Target, a bacterial alpha/beta fold family hydrolase: MKGTAGELFVDDGGTGPGTPVVFVHSACGDTRQWAAQLQQVRKQRRAVALDLRGHGRSTLTLNADFTVEDFSQDVATVVDGLGLSRVVLVGHSLGGAVCVAYAAAHPERVAGLFLLDPASDGREVPKEAAEGMMAALDTDGWAQVIEQYWGTLLEPSTPQVREQVLGQLRRTQRAAVKAAMGSLLKFDPVTALKRYPGPSLSVITPLNQTPGAYHVLVPSLPSKLVTGTGHWVQLDAPEQVNTLLEGFLATVP

Starting nanobody (numbered sequentially, not by an antibody scheme): QVQLVESGGGLVQAGGSLRLSCAVSGRYFIFFTQGWFRQAPGKEREFVATISVIGGKTLYADSVKGRFTISRDTAKNMVFLQMNSLKIEDTALYYCAVSYNVNEEPSTESGEYDYWGQGTQVTVSS

All structures and binding changes described here were predicted by computation, not observed in experiments.

## Step 1: Tyr28

Phenylalanine in place of the binder's Tyr28, in CDR1, likely made it neither tighter nor looser than the starting design, which remained the current lead. The edit removed only a hydroxyl. Neither version could be placed reliably on the target, so there were no contacts to compare.

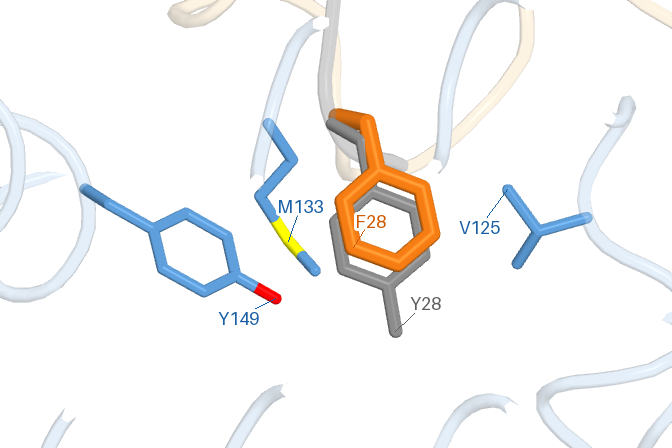
Phenylalanine in place of Tyr28 near the target's Val125, Met133 and Tyr149, with the old side chain gray, the new one orange and target residues blue. Dashes in these pictures mark polar contacts in a single prediction; the text counts only contacts that most of the models share.

## Step 2: Phe31

For leucine in place of Phe31, in CDR1, the computed call was that binding stayed about flat, and the edit was not kept. The side chain lost its ring but remained hydrophobic, and the binder's placement was as uncertain as before.

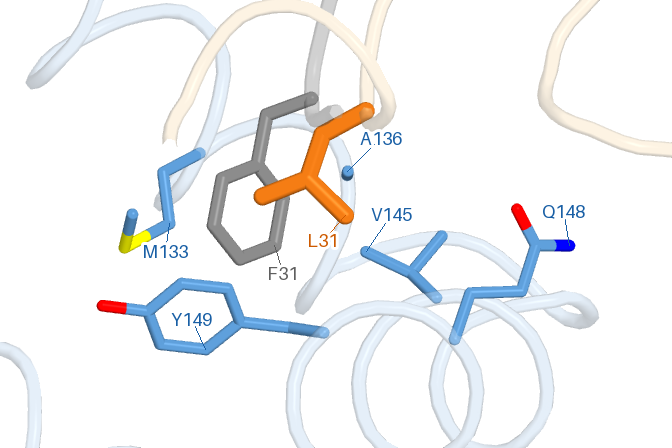
Leucine in place of Phe31, with the target's Met133, Ala136, Val145 and Tyr149.

## Step 3: Tyr100

Grafting aspartate in place of Tyr100, in CDR3, loosened the current lead's predicted grip, and the edit was dropped. A large aromatic group became a small, negatively charged one, but with neither design convincingly docked, contacts could not explain the loss.

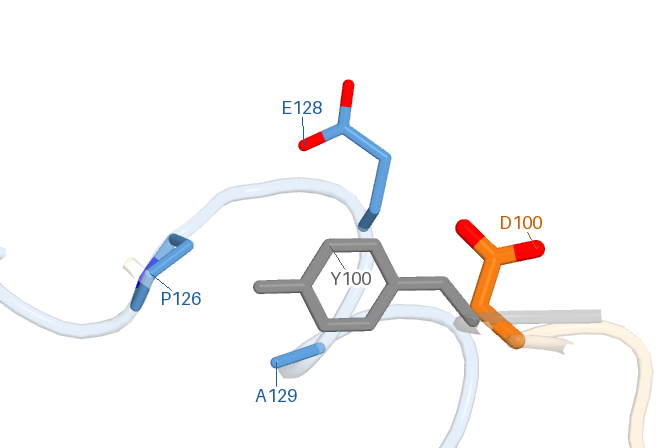
Aspartate in place of Tyr100, with the target's Pro126, Glu128 and Ala129.

## Step 4: Ile30 and Phe32

With proline in place of Ile30 and leucine in place of Phe32, both in CDR1, the model indicated improved binding, and this variant became the current lead. The binder now had a well-defined position, with Pro30 against the target's Gln148, Tyr149 and Thr152, while Leu32 made no consistent contact. Proline restricts the backbone and may have shaped the loop to suit this helix, or the smaller leucine may have relieved crowding. The two contributions could not be separated.

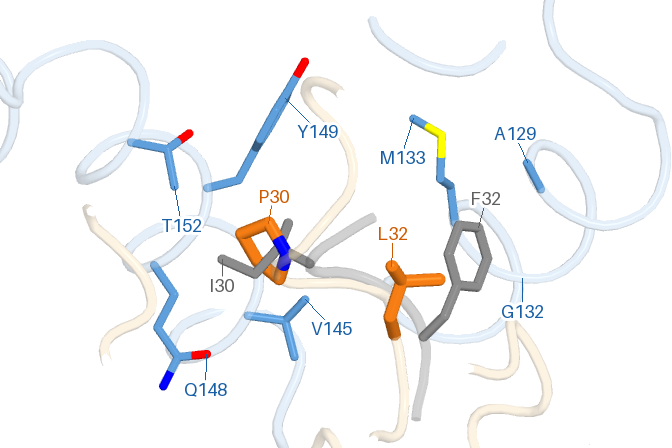
Proline in place of Ile30 and leucine in place of Phe32, with the target's Met133, Val145, Gln148, Tyr149 and Thr152.

## Step 5: Tyr28 and Phe31

Glutamate in place of Tyr28 together with lysine in place of Phe31 likely made a far looser binder, and both were discarded. In the current lead, Tyr28 lay against the target's Val125 and Met133, and Phe31 against its Met133, Ala136, Val145 and Tyr149. The variant had no dependable docking position. Charged groups give up favorable interactions with water when buried, so this largely nonpolar patch probably suited them poorly, though either edit could have caused most of the loss.

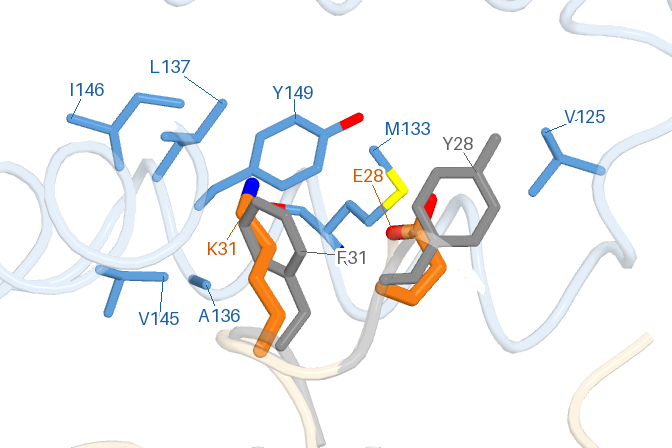
Glutamate in place of Tyr28 and lysine in place of Phe31, laid onto the earlier design's pose, with the target's Val125, Met133, Val145 and Tyr149.

## Step 6: Tyr28

The call for phenylalanine in place of Tyr28, now on the docked lead, was essentially flat predicted binding, so tyrosine stayed. The new ring still touched the target's Val125 and exchanged its Met133 for Ala129. One nonpolar contact replaced another, suggesting that the hydroxyl contributed little in this design.

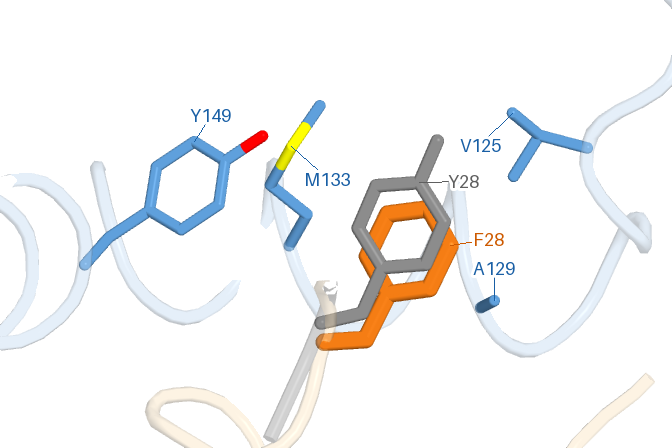
Phenylalanine in place of Tyr28, with the target's Val125, Ala129 and Met133.

## Step 7: Tyr100

Putting asparagine in place of Tyr100 greatly loosened the modelled grip, and the current lead was retained. Tyr100 had rested on the target's Glu128 and Ala129, whereas the variant could not be docked with confidence. A short amide probably could not cover this helical surface as the broad ring did. Since asparagine is neutral, charge repulsion was not needed to produce a loss here.

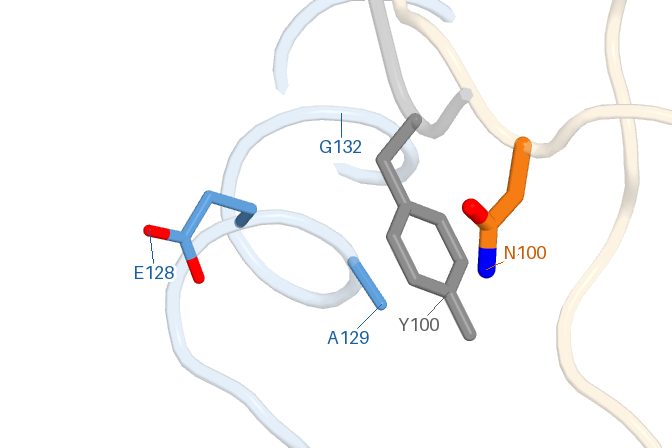
Asparagine in place of Tyr100, with the target's Glu128, Ala129 and Gly132.

## Step 8: Tyr28 and Tyr100

Model output for valine in place of Tyr28 plus aspartate in place of Tyr100 showed severely impaired binding, and neither was kept. The edits removed the rings that had met the target's Val125 and Met133 and its Glu128 and Ala129, and the placement became unreliable. Aspartate may also have been repelled by the target's Glu128. Editing position 100 alone had already hurt, so valine's share was unclear.

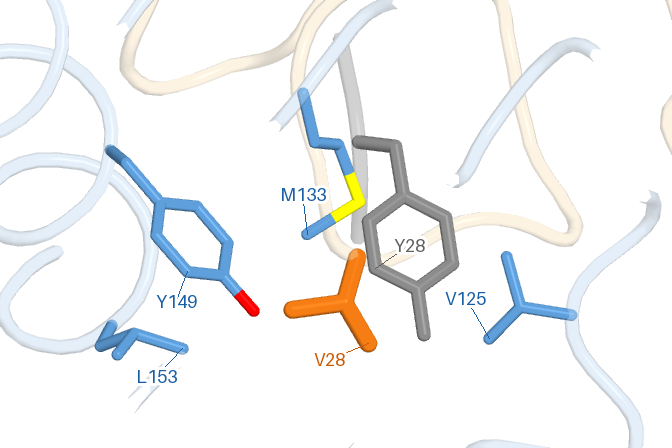
Valine in place of Tyr28, laid onto the earlier design's pose, with the target's Val125, Met133 and Tyr149.

## Step 9: Tyr28 and Pro30

Leucine in place of both Tyr28 and Pro30 likely made the binder looser than the current lead, which stood. Tyr28 had touched the target's Val125 and Met133, and Pro30 its Gln148, Tyr149 and Thr152; the variant settled into no clear position. Hydrophobic character alone was apparently insufficient. The flat ring, the constrained backbone or both may have been missed.

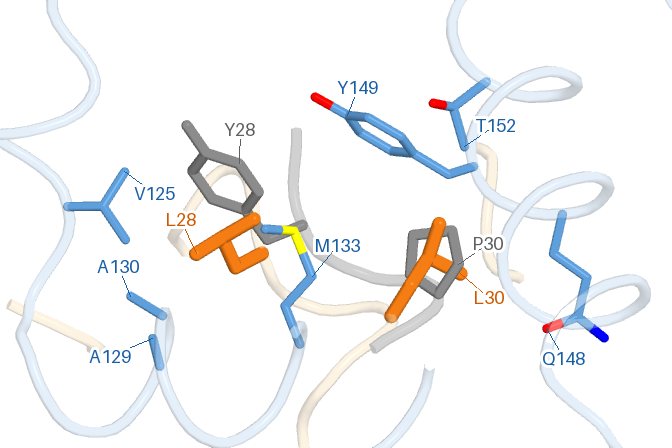
Leucine in place of both Tyr28 and Pro30, with the target's Val125, Met133, Gln148, Tyr149 and Thr152.

## Step 10: Ile54 and Tyr100

For valine in place of Ile54, in CDR2, with asparagine in place of Tyr100, the computed call was binding sharply down, and both were dropped. Ile54 had reached the target's Thr139, and Tyr100 its Glu128 and Ala129, but the variant's docking was uncertain. Asparagine alone had produced a large loss, so this step said little about shortening residue 54.

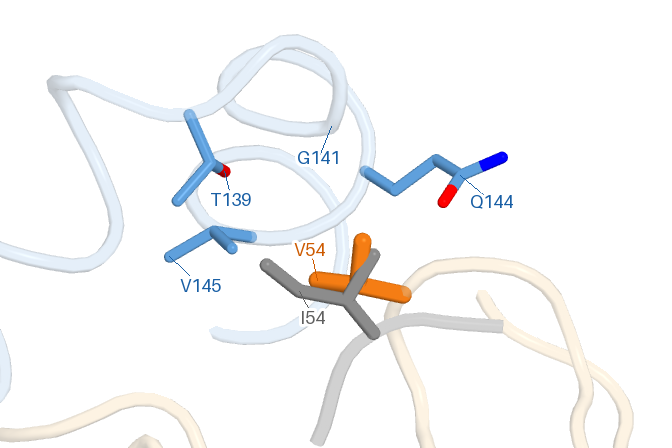
Valine in place of Ile54, with the target's Thr139, Gly141, Gln144 and Val145.

## Step 11: Val102

Introducing methionine in place of Val102, in CDR3, weakened the predicted grip, so valine stayed. Valine had fitted against the target's Gly132 and Ala136, small residues a helical turn apart that allow close approach. The variant lacked a trustworthy placement, perhaps because the longer, more flexible methionine could not fit that tight space.

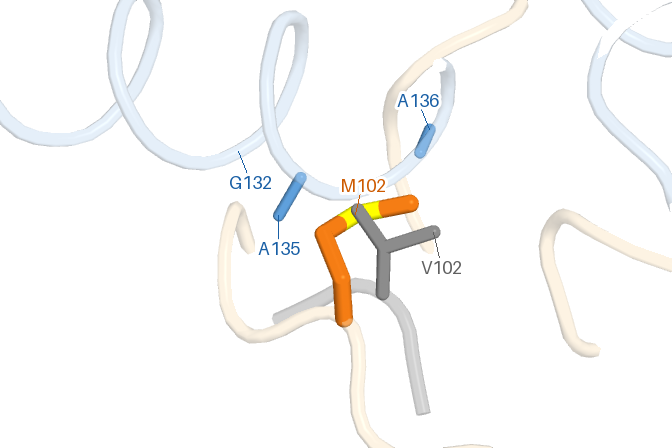
Methionine in place of Val102, with the target's Gly132, Ala135 and Ala136.

## Step 12: Gly55

With asparagine in place of Gly55, in CDR2, modelled binding improved greatly, and the variant became the current lead. Glycine's backbone had hydrogen-bonded to the target's Gln144, which asparagine only grazed, so local contacts did not explain the gain.

Meanwhile, CDR1 contacts shifted. The binder's Arg27 gained packing and a hydrogen bond with the target's Thr152, and Tyr28 reached the target's Pro126. Pro30 lost contact with the target's Gln148 and Thr152, and Phe31 with its Met133. Asparagine may have acted indirectly, altering CDR2's shape and thereby how the binder sat.

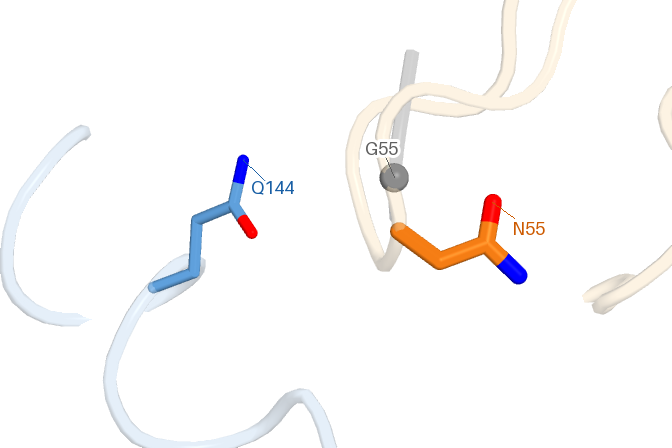
Asparagine in place of Gly55, with the target's Gln144.

## Step 13: Phe29 and Val53

Tryptophan in place of Phe29, in CDR1, and serine in place of Val53, in CDR2, likely left the binder about as tight as before, and were not carried forward. Phe29 had nestled among the target's Val125, Ala129, Met133, Tyr149, Met181 and Leu185. Tryptophan kept most of this pocket, trading Val125 for Ala130 and adding a hydrogen bond to Tyr149. The backbone hydrogen bond from binder position 53 moved from the target's Gln144 to Gln148. The pocket appeared to accept a larger ring, although opposing effects of the two edits could have cancelled.

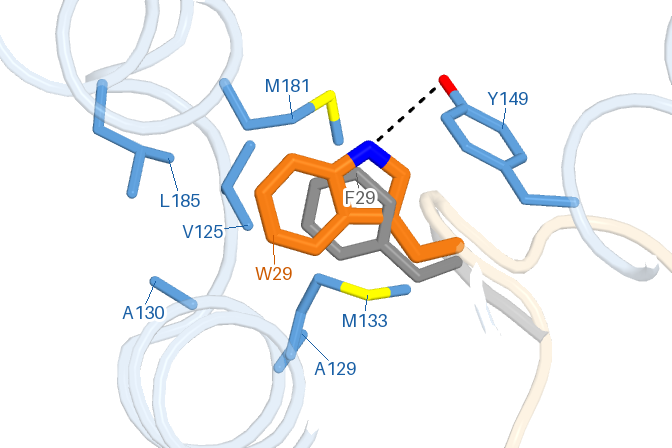
Tryptophan in place of Phe29, with the target's Ala130, Met133, Tyr149, Met181 and Leu185.

## Step 14: Phe29

The call for isoleucine in place of Phe29 was predicted binding down, so phenylalanine stayed. Of the target's pocket residues, isoleucine touched only Met133, and the binder's Arg27 also lost its packing and hydrogen bond with the target's Thr152. The smaller, branched side chain probably could not fill the space that either aromatic residue had occupied, leaving the loop less well anchored.

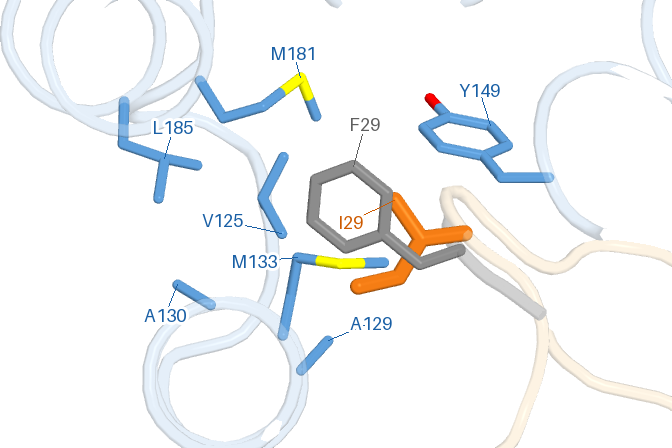
Isoleucine in place of Phe29, with the target's Val125, Met133, Tyr149, Met181 and Leu185.

## Step 15: Ser52 and Val53

Grafting leucine in place of Ser52 and isoleucine in place of Val53, both in CDR2, improved the predicted grip, and the pair was kept. Binder position 52 had no lasting target contact before or after. Position 53 exchanged its backbone hydrogen bond to the target's Gln144 for packing against Gln148. Isoleucine's extra carbon may have helped it lie along that glutamine, or leucine may have supported the loop, but neither was tested alone.

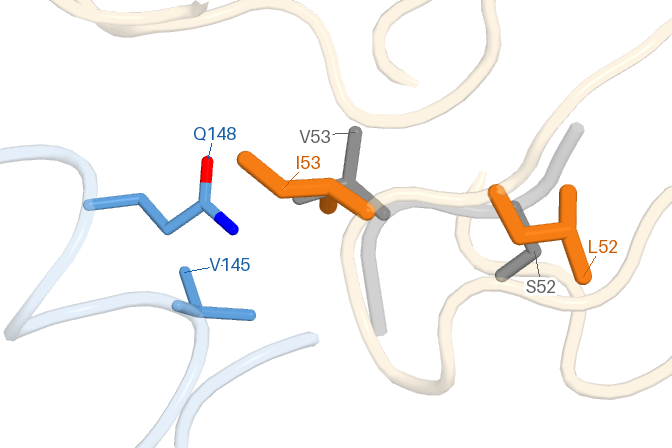
Leucine in place of Ser52 and isoleucine in place of Val53, with the target's Val145 and Gln148.

## What the target wants

The best design overall carried Pro30, Leu32, Leu52, Ile53 and Asn55. It had a confidently modelled interface and was predicted to bind far better than the start.

Final sequence: QVQLVESGGGLVQAGGSLRLSCAVSGRYFPFLTQGWFRQAPGKEREFVATILIINGKTLYADSVKGRFTISRDTAKNMVFLQMNSLKIEDTALYYCAVSYNVNEEPSTESGEYDYWGQGTQVTVSS

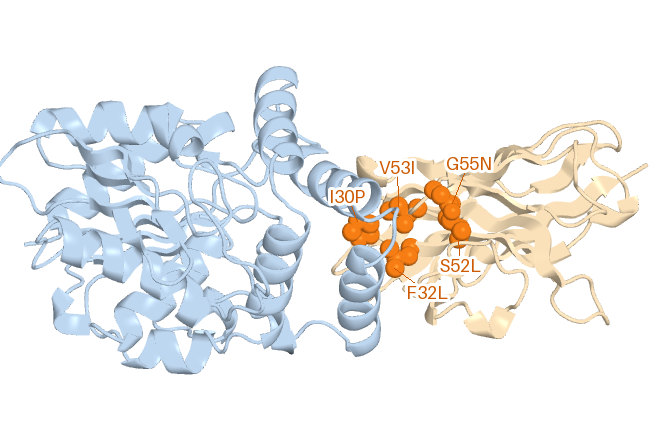
The whole final complex, with the target pale blue, the binder pale orange and side chains that differ from the start as orange spheres.

The predictions favored a binder that covered this mostly helical site with aromatic and compact nonpolar side chains. In CDR1, they favored a large aromatic at position 29, in the pocket around the target's Met133, Tyr149, Met181 and Leu185. Tyrosine or phenylalanine served at 28, beside the target's Val125; in the final design, Tyr28 also hydrogen-bonded to the backbone of the target's Glu124. Pro30 met the target's Tyr149, Arg27 its Thr152, and Leu32 now reached its Gly132, Ala136 and Val145.

In CDR3, the predictions favored tyrosine at 100 over the target's Glu128 and Ala129, and a compact valine at 102 against its Gly132, Ala135 and Ala136. In CDR2, Ile53 and Ile54 covered the target's Gln148 and Val145, and asparagine was strongly preferred to glycine at 55 despite making little contact. The binder's Tyr115 and framework Thr74 hydrogen-bonded to the target's Glu128 and Gln148, respectively, and its Ala75 and Lys76 touched the target's Glu155, but none of these was varied.

The predictions argued against small polar or acidic residues at binder position 100, isoleucine at 29 and methionine at 102. They also disfavored introducing charges at 28 and 31 together, or leucines at 28 and 30 together.